The target is a DUF2007 domain-containing protein from Bacteroidota.

Target sequence: MKENWIKIYSSQDLVKVKIAEDVLKQNGIESHILNKPDSMLPMLGEAELYTLPEKAEAARKVLQENDMLD

Starting binder sequence: SPEAARREREFVKQIVEFVQRLVRANGLPAALERELERALNKGPRARAATRLVIEEIIRRYGGRISKKDLKLMKRAAHLLQ

All structures and binding outcomes here are computed predictions, not measurements.

## Mutant 1

Should the binder hold the target less well after K to A at position 42, A to R at position 49 and R to H at position 75?

No, it is predicted to bind better than the starting design, and it becomes the current lead. In the binder's fourth helix, R75 lies against target I19 and N66 and hydrogen-bonds to N66. The shorter H75 keeps only the I19 contact, while binder Q14 gains a hydrogen bond to target K18. Positions 42 and 49 make no lasting contact, so H75 is the likeliest contributor, though it is not tested alone.

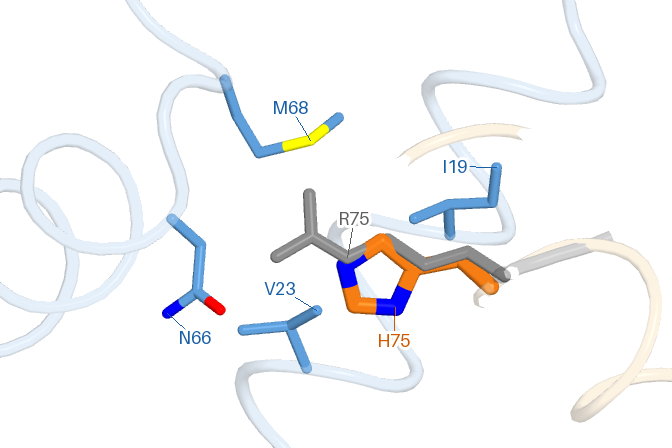
R to H at binder position 75, with the old side chain gray, the new one orange, and target I19, V23, N66 and M68 blue. Each close-up shows one of several predicted models, with close polar atoms joined by dashes; only those that persist from model to model count as bonds in the text.

## Mutant 2

Would I regret ordering a binder with R to Y at position 21 and H to N at position 78?

Probably, since predicted binding is far worse. In the current lead, binder R21 forms a salt bridge with target D13, and H78 hydrogen-bonds to target D22. Tyrosine has no positive charge and asparagine has less reach than histidine, so either link could suffer. The mutant cannot be placed reliably on the target, which leaves this an inference. Neither change is kept.

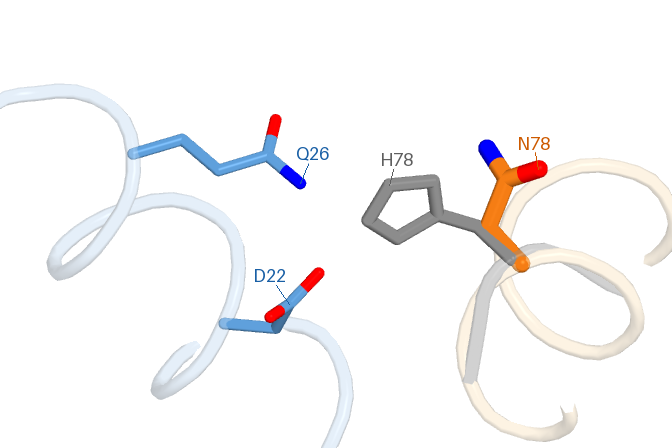
H to N at binder position 78, beside target D22 and Q26.

## Mutant 3

How do F to Y at position 11, I to M at position 15 and K to R at position 71 alter the way the binder recognises the target?

Modelled recognition worsens sharply, and the current lead stays. Its F11 and I15, both in the first helix, rest against target K18 and V15 respectively, and its K71 pairs with target D67. Each replacement looks conservative, yet together they leave no dependable model of the complex, so the contacts cannot show which does the harm.

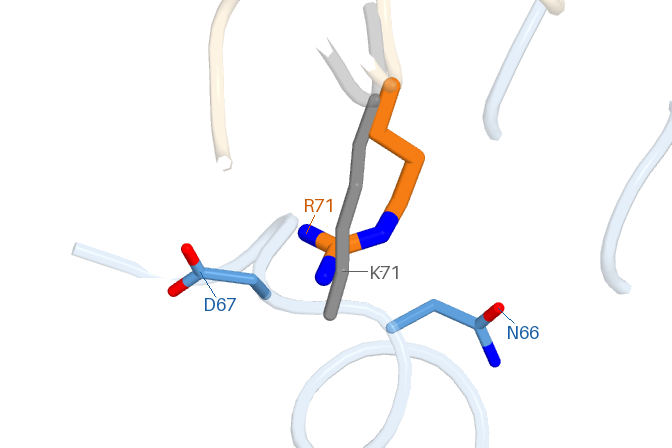
K to R at binder position 71, near target N66 and D67.

## Mutant 4

Is binding better after the binder takes F to H at position 11 and R to K at position 60?

Yes, it is predicted to be better, and both changes enter the current lead. Like F11, H11 lies against target K18, but it also hydrogen-bonds to it. A compact polar ring plausibly suits lysine, which has a hydrocarbon stem and a charged tip. Position 60 stays out of steady contact. The gain comes even though binder I15 loosens its contact with target V15 and binder K68 approaches the like-charged target K16.

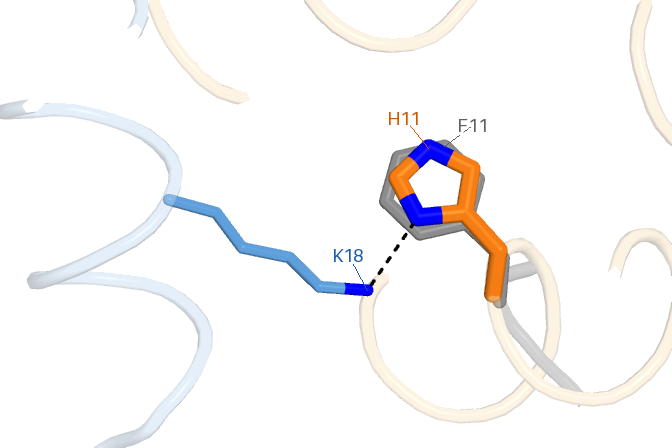
F to H at binder position 11, beside target K18.

## Mutant 5

Does the binder hold the target more tightly with F to L at position 18, L to Y at position 72 and L to A at position 79?

No, binding is expected to be much weaker, and the changes are dropped. Binder F18 covers target D13, V15, K16 and I19, while L79 sits against target K18, I19 and D22. Shrinking both probably strips away central packing, and tyrosine may crowd the place where L72 only grazes target K16 and I19. No trustworthy bound arrangement emerges to separate these effects.

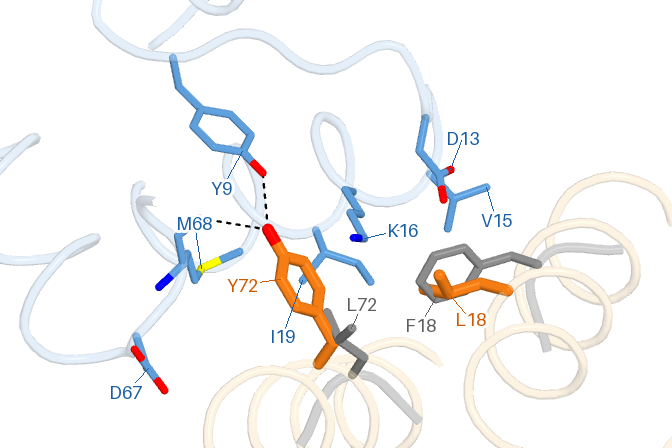
F to L at binder position 18 and L to Y at position 72, among target residues including D13, V15, K16 and I19.

## Mutant 6

In deciding what to keep, should we expect poorer binding from I to V at position 15 and V to A at position 53 of the binder?

No, computed binding improves, and this mutant becomes the current lead. Binder position 15 only brushes target V15 with either side chain, and position 53, in the third helix, has no steady target contact. The contacts do not explain the gain, although smaller side chains might let the helices settle differently.

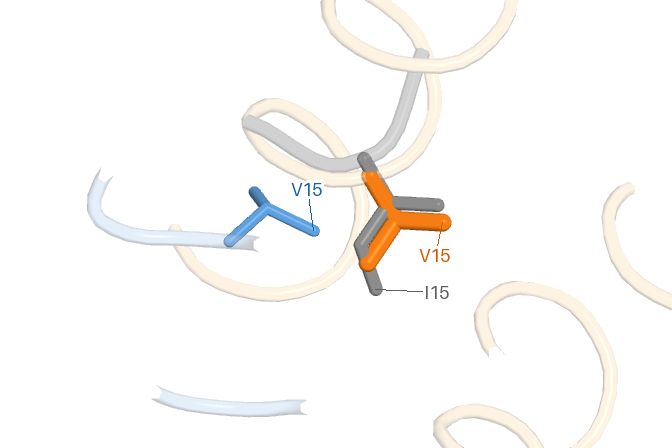
I to V at binder position 15, next to target V15.

## Mutant 7

Are H to S at position 11 and L to M at position 79 binder changes I would regret ordering?

Probably, as predicted binding falls a long way, so neither is carried forward. Serine hardly reaches target K18, giving up the hydrogen bond and packing of H11. M79 meets the same target residues as leucine: K18, I19 and D22. New contacts from binder L72 to target M68 and from binder H75 to target V23 do not compensate. The loss at K18 is the visible suspect, but the more flexible methionine may also cost something.

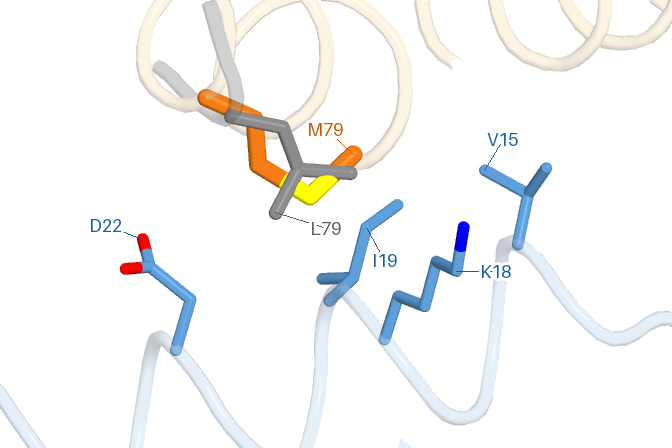
L to M at binder position 79, with target V15, K18, I19 and D22.

## Mutant 8

What happens to recognition of the target when the binder carries H to D at position 11 and H to F at position 75?

It worsens in the prediction, and the current lead stands. D11 forms a salt bridge with target K18 but loses the ring's packing. F75 keeps target I19 and extends to V23 and N66. Both look like gains on paper, but shielding charged or polar groups from water has a cost, which these contacts may not repay.

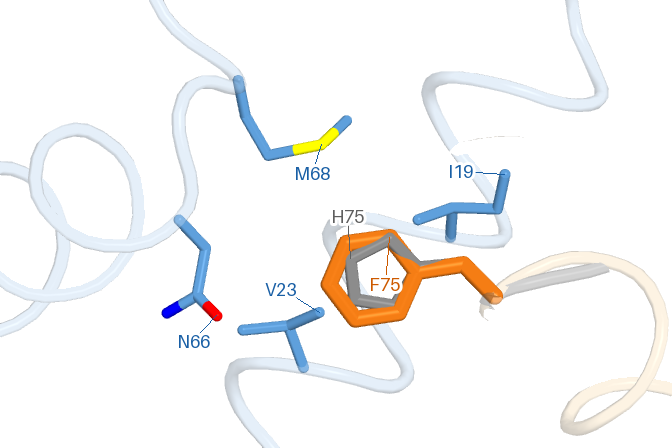
H to F at binder position 75, with target I19, V23, N66 and M68.

## Mutant 9

Is binding better or not after L to A at position 72 and A to G at position 76 of the binder?

It is predicted to be far worse, so both changes are discarded. In the current lead, L72 lightly touches target K16 and I19, and A76 just reaches I19. The mutant has no convincing placement on the target. Losing leucine's bulk and adding glycine, which favors helices poorly, may unsettle the fourth helix that presents binder H75, H78 and L79.

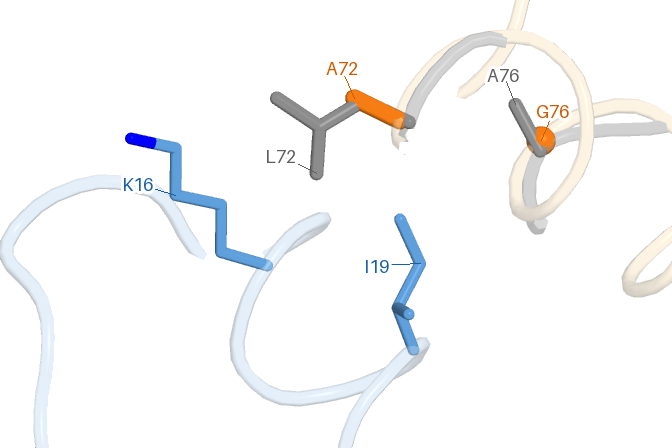
L to A at binder position 72 and A to G at position 76, laid onto the current lead's pose beside target K16 and I19.

## Mutant 10

Does a binder with F to D at position 18 and A to L at position 76 bind more tightly than the current lead?

No, its modelled binding is much weaker, and it is set aside. Aspartate would replace the broad F18 ring with a negative charge near target D13 and the nonpolar V15 and I19. Leucine may be too large where A76 skims target I19. Both explanations are tentative, because the predicted complex is unreliable.

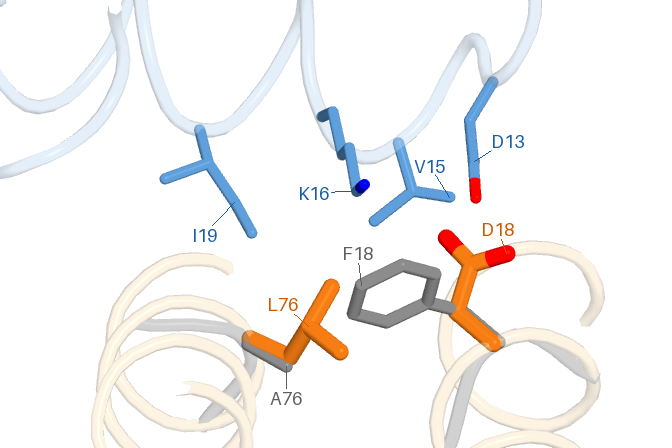
F to D at binder position 18 and A to L at position 76, overlaid on the current lead's pose with target D13, V15, K16 and I19.

## Mutant 11

Should F to M at position 18 with A to L at position 76 make the binder fare worse than the current lead?

Yes, predicted binding is far worse, and neither change is kept. Methionine is nonpolar but lacks the flat face that F18 lays across target D13, V15, K16 and I19. Again no credible complex appears, so avoiding the negative charge is not enough. Since this mutant and the previous one share L76, neither isolates position 18.

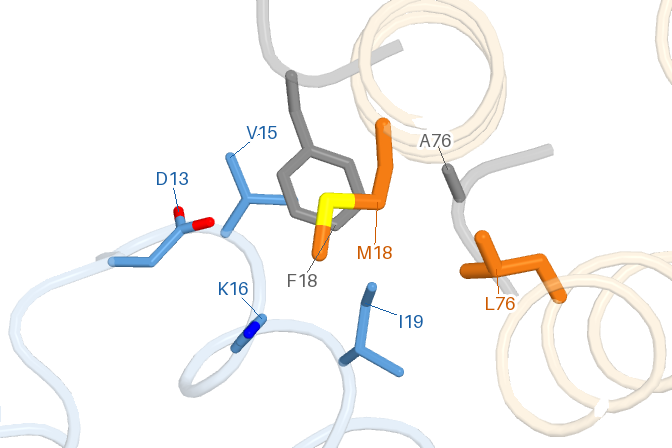
F to M at binder position 18 and A to L at position 76, with target D13, V15, K16 and I19.

## Mutant 12

Would I be sorry to order the binder with H to F at position 11, V to L at position 12 and H to R at position 78?

Probably, because binding is expected to get worse, and the current lead remains. R78 turns the hydrogen bond with target D22 into a salt bridge and adds a hydrogen bond to target Q26. However, target K18 loses its hydrogen bonds from both binder position 11 and Q14, though F11 still lies against it. With position 12 out of steady contact, the losses at K18 seem the likeliest cause.

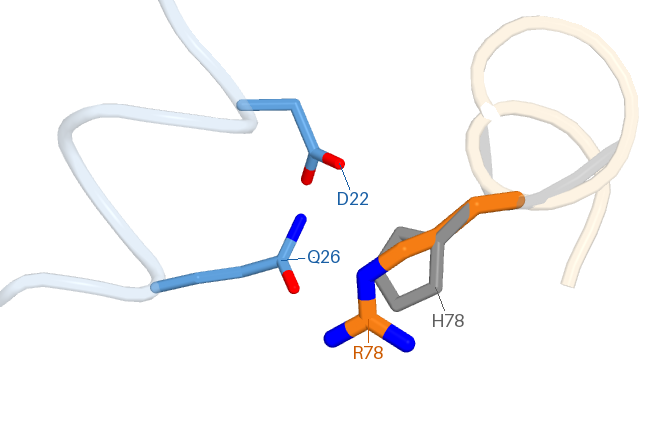
H to R at binder position 78, beside target D22 and Q26.

## Mutant 13

How is recognition affected by H to F at position 11, A to E at position 30 and E to R at position 35 of the binder?

Computed recognition worsens, so the changes are left behind. Positions 30 and 35, in the second helix, have no lasting contact with the target. F11 again keeps the packing against target K18 without the hydrogen bond. Together with mutants 4 and 12, this suggests a preference for histidine over phenylalanine, although other changes accompany each comparison.

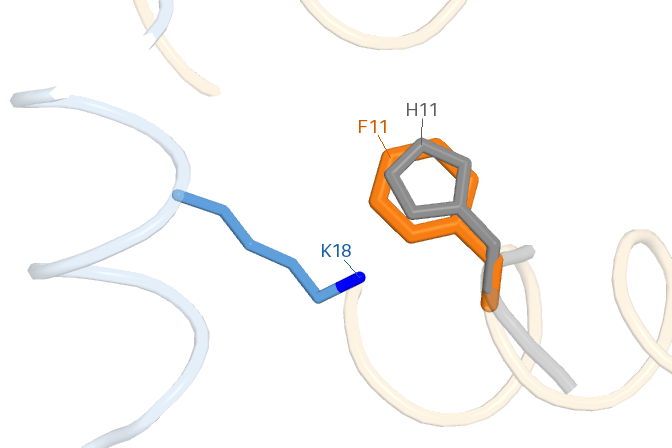
H to F at binder position 11, beside target K18.

## Mutant 14

Does binding improve after R to A at position 49 and H to R at position 78 of the binder?

No, it is predicted to be about the same, and the current lead is retained. Position 49 makes no steady contact either way. R78 stays against target Q26 and forms a salt bridge with target D22 in place of histidine's hydrogen bond. Arginine thus appears tolerated here, which points to the other changes as the trouble in mutant 12.

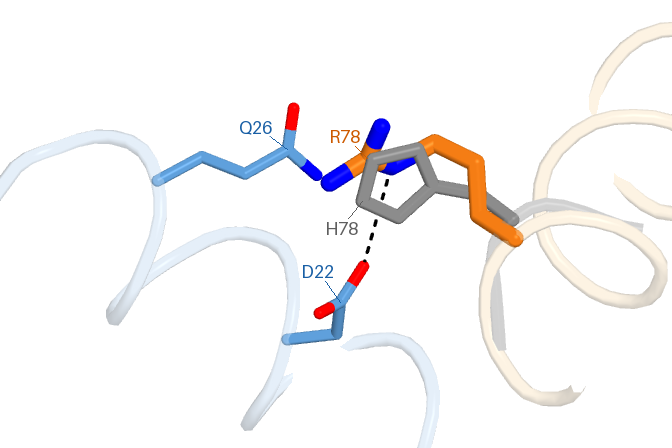
H to R at binder position 78, with target D22 and Q26.

## Mutant 15

Is the target bound more tightly when the binder has V to M at position 15 and F to H at position 18?

No, predicted binding is far weaker, and both changes are rejected. Histidine keeps a ring at position 18, but a smaller, more polar one that probably suits target V15 and I19 less well. Methionine adds length where binder V15 only brushes target V15, and it also appears in the unsuccessful mutant 3. Without a reliable bound structure, either change could be responsible.

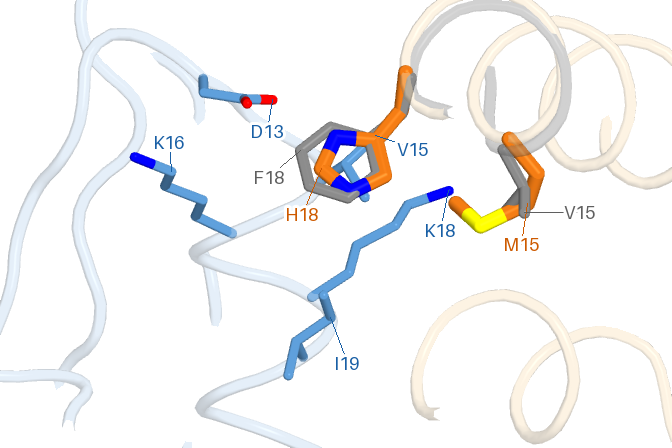
F to H at binder position 18 and V to M at position 15, with target D13, V15, K16, K18 and I19.

## Mutant 16

Should we expect the binder to do worse with R to K at position 21 and R to E at position 45?

No, modelled binding is about the same, so the current lead is unchanged. K21 preserves the salt bridge that R21 makes with target D13, and position 45 has no steady contact. Either positive side chain seems to serve.

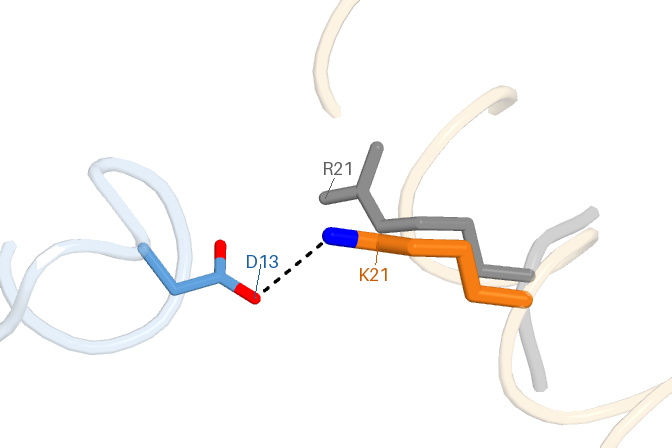
R to K at binder position 21, beside target D13.

## What the target wants

The best design is mutant 6, which has a confidently modelled interface and is predicted to bind far better than the start. It differs from the start by H11, V15, A42, R49, A53, K60 and H75.

Final binder sequence: SPEAARREREHVKQVVEFVQRLVRANGLPAALERELERALNAGPRARARTRLAIEEIIRKYGGRISKKDLKLMKHAAHLLQ

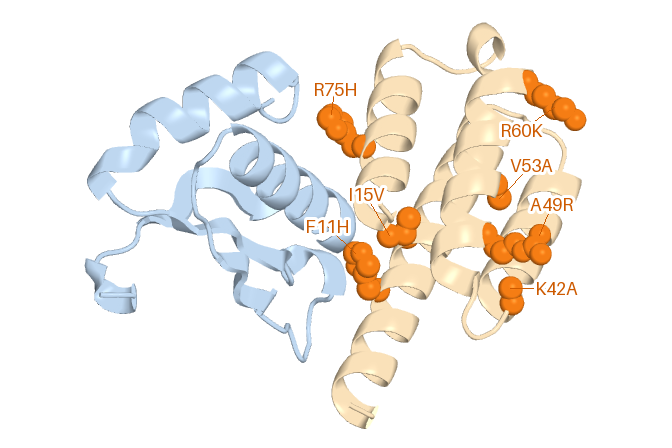
The whole final complex, with the target pale blue, the binder pale orange and the side chains that differ from the start as orange spheres.

The predictions favor a binder whose first and fourth helices cover the target's helical patch around V15 and I19. At the centre are an aromatic F18 and a branched, nonpolar L79, with H75 also resting on target I19. Polar partners surround them: binder H11 and Q14 hydrogen-bond to target K18, arginine or lysine at position 21 pairs with target D13, K71 pairs with target D67, and histidine or arginine at position 78 meets target D22 and Q26.

The predictions disfavor mutants that replace binder F18 or L79, give up the compact hydrogen-bonding ring at position 11, put methionine at position 15, or disturb L72 and A76 despite their light contact. These warnings all come from combined changes, so the share of each position is uncertain. Extra salt bridges and wider packing do not by themselves ensure better predicted binding.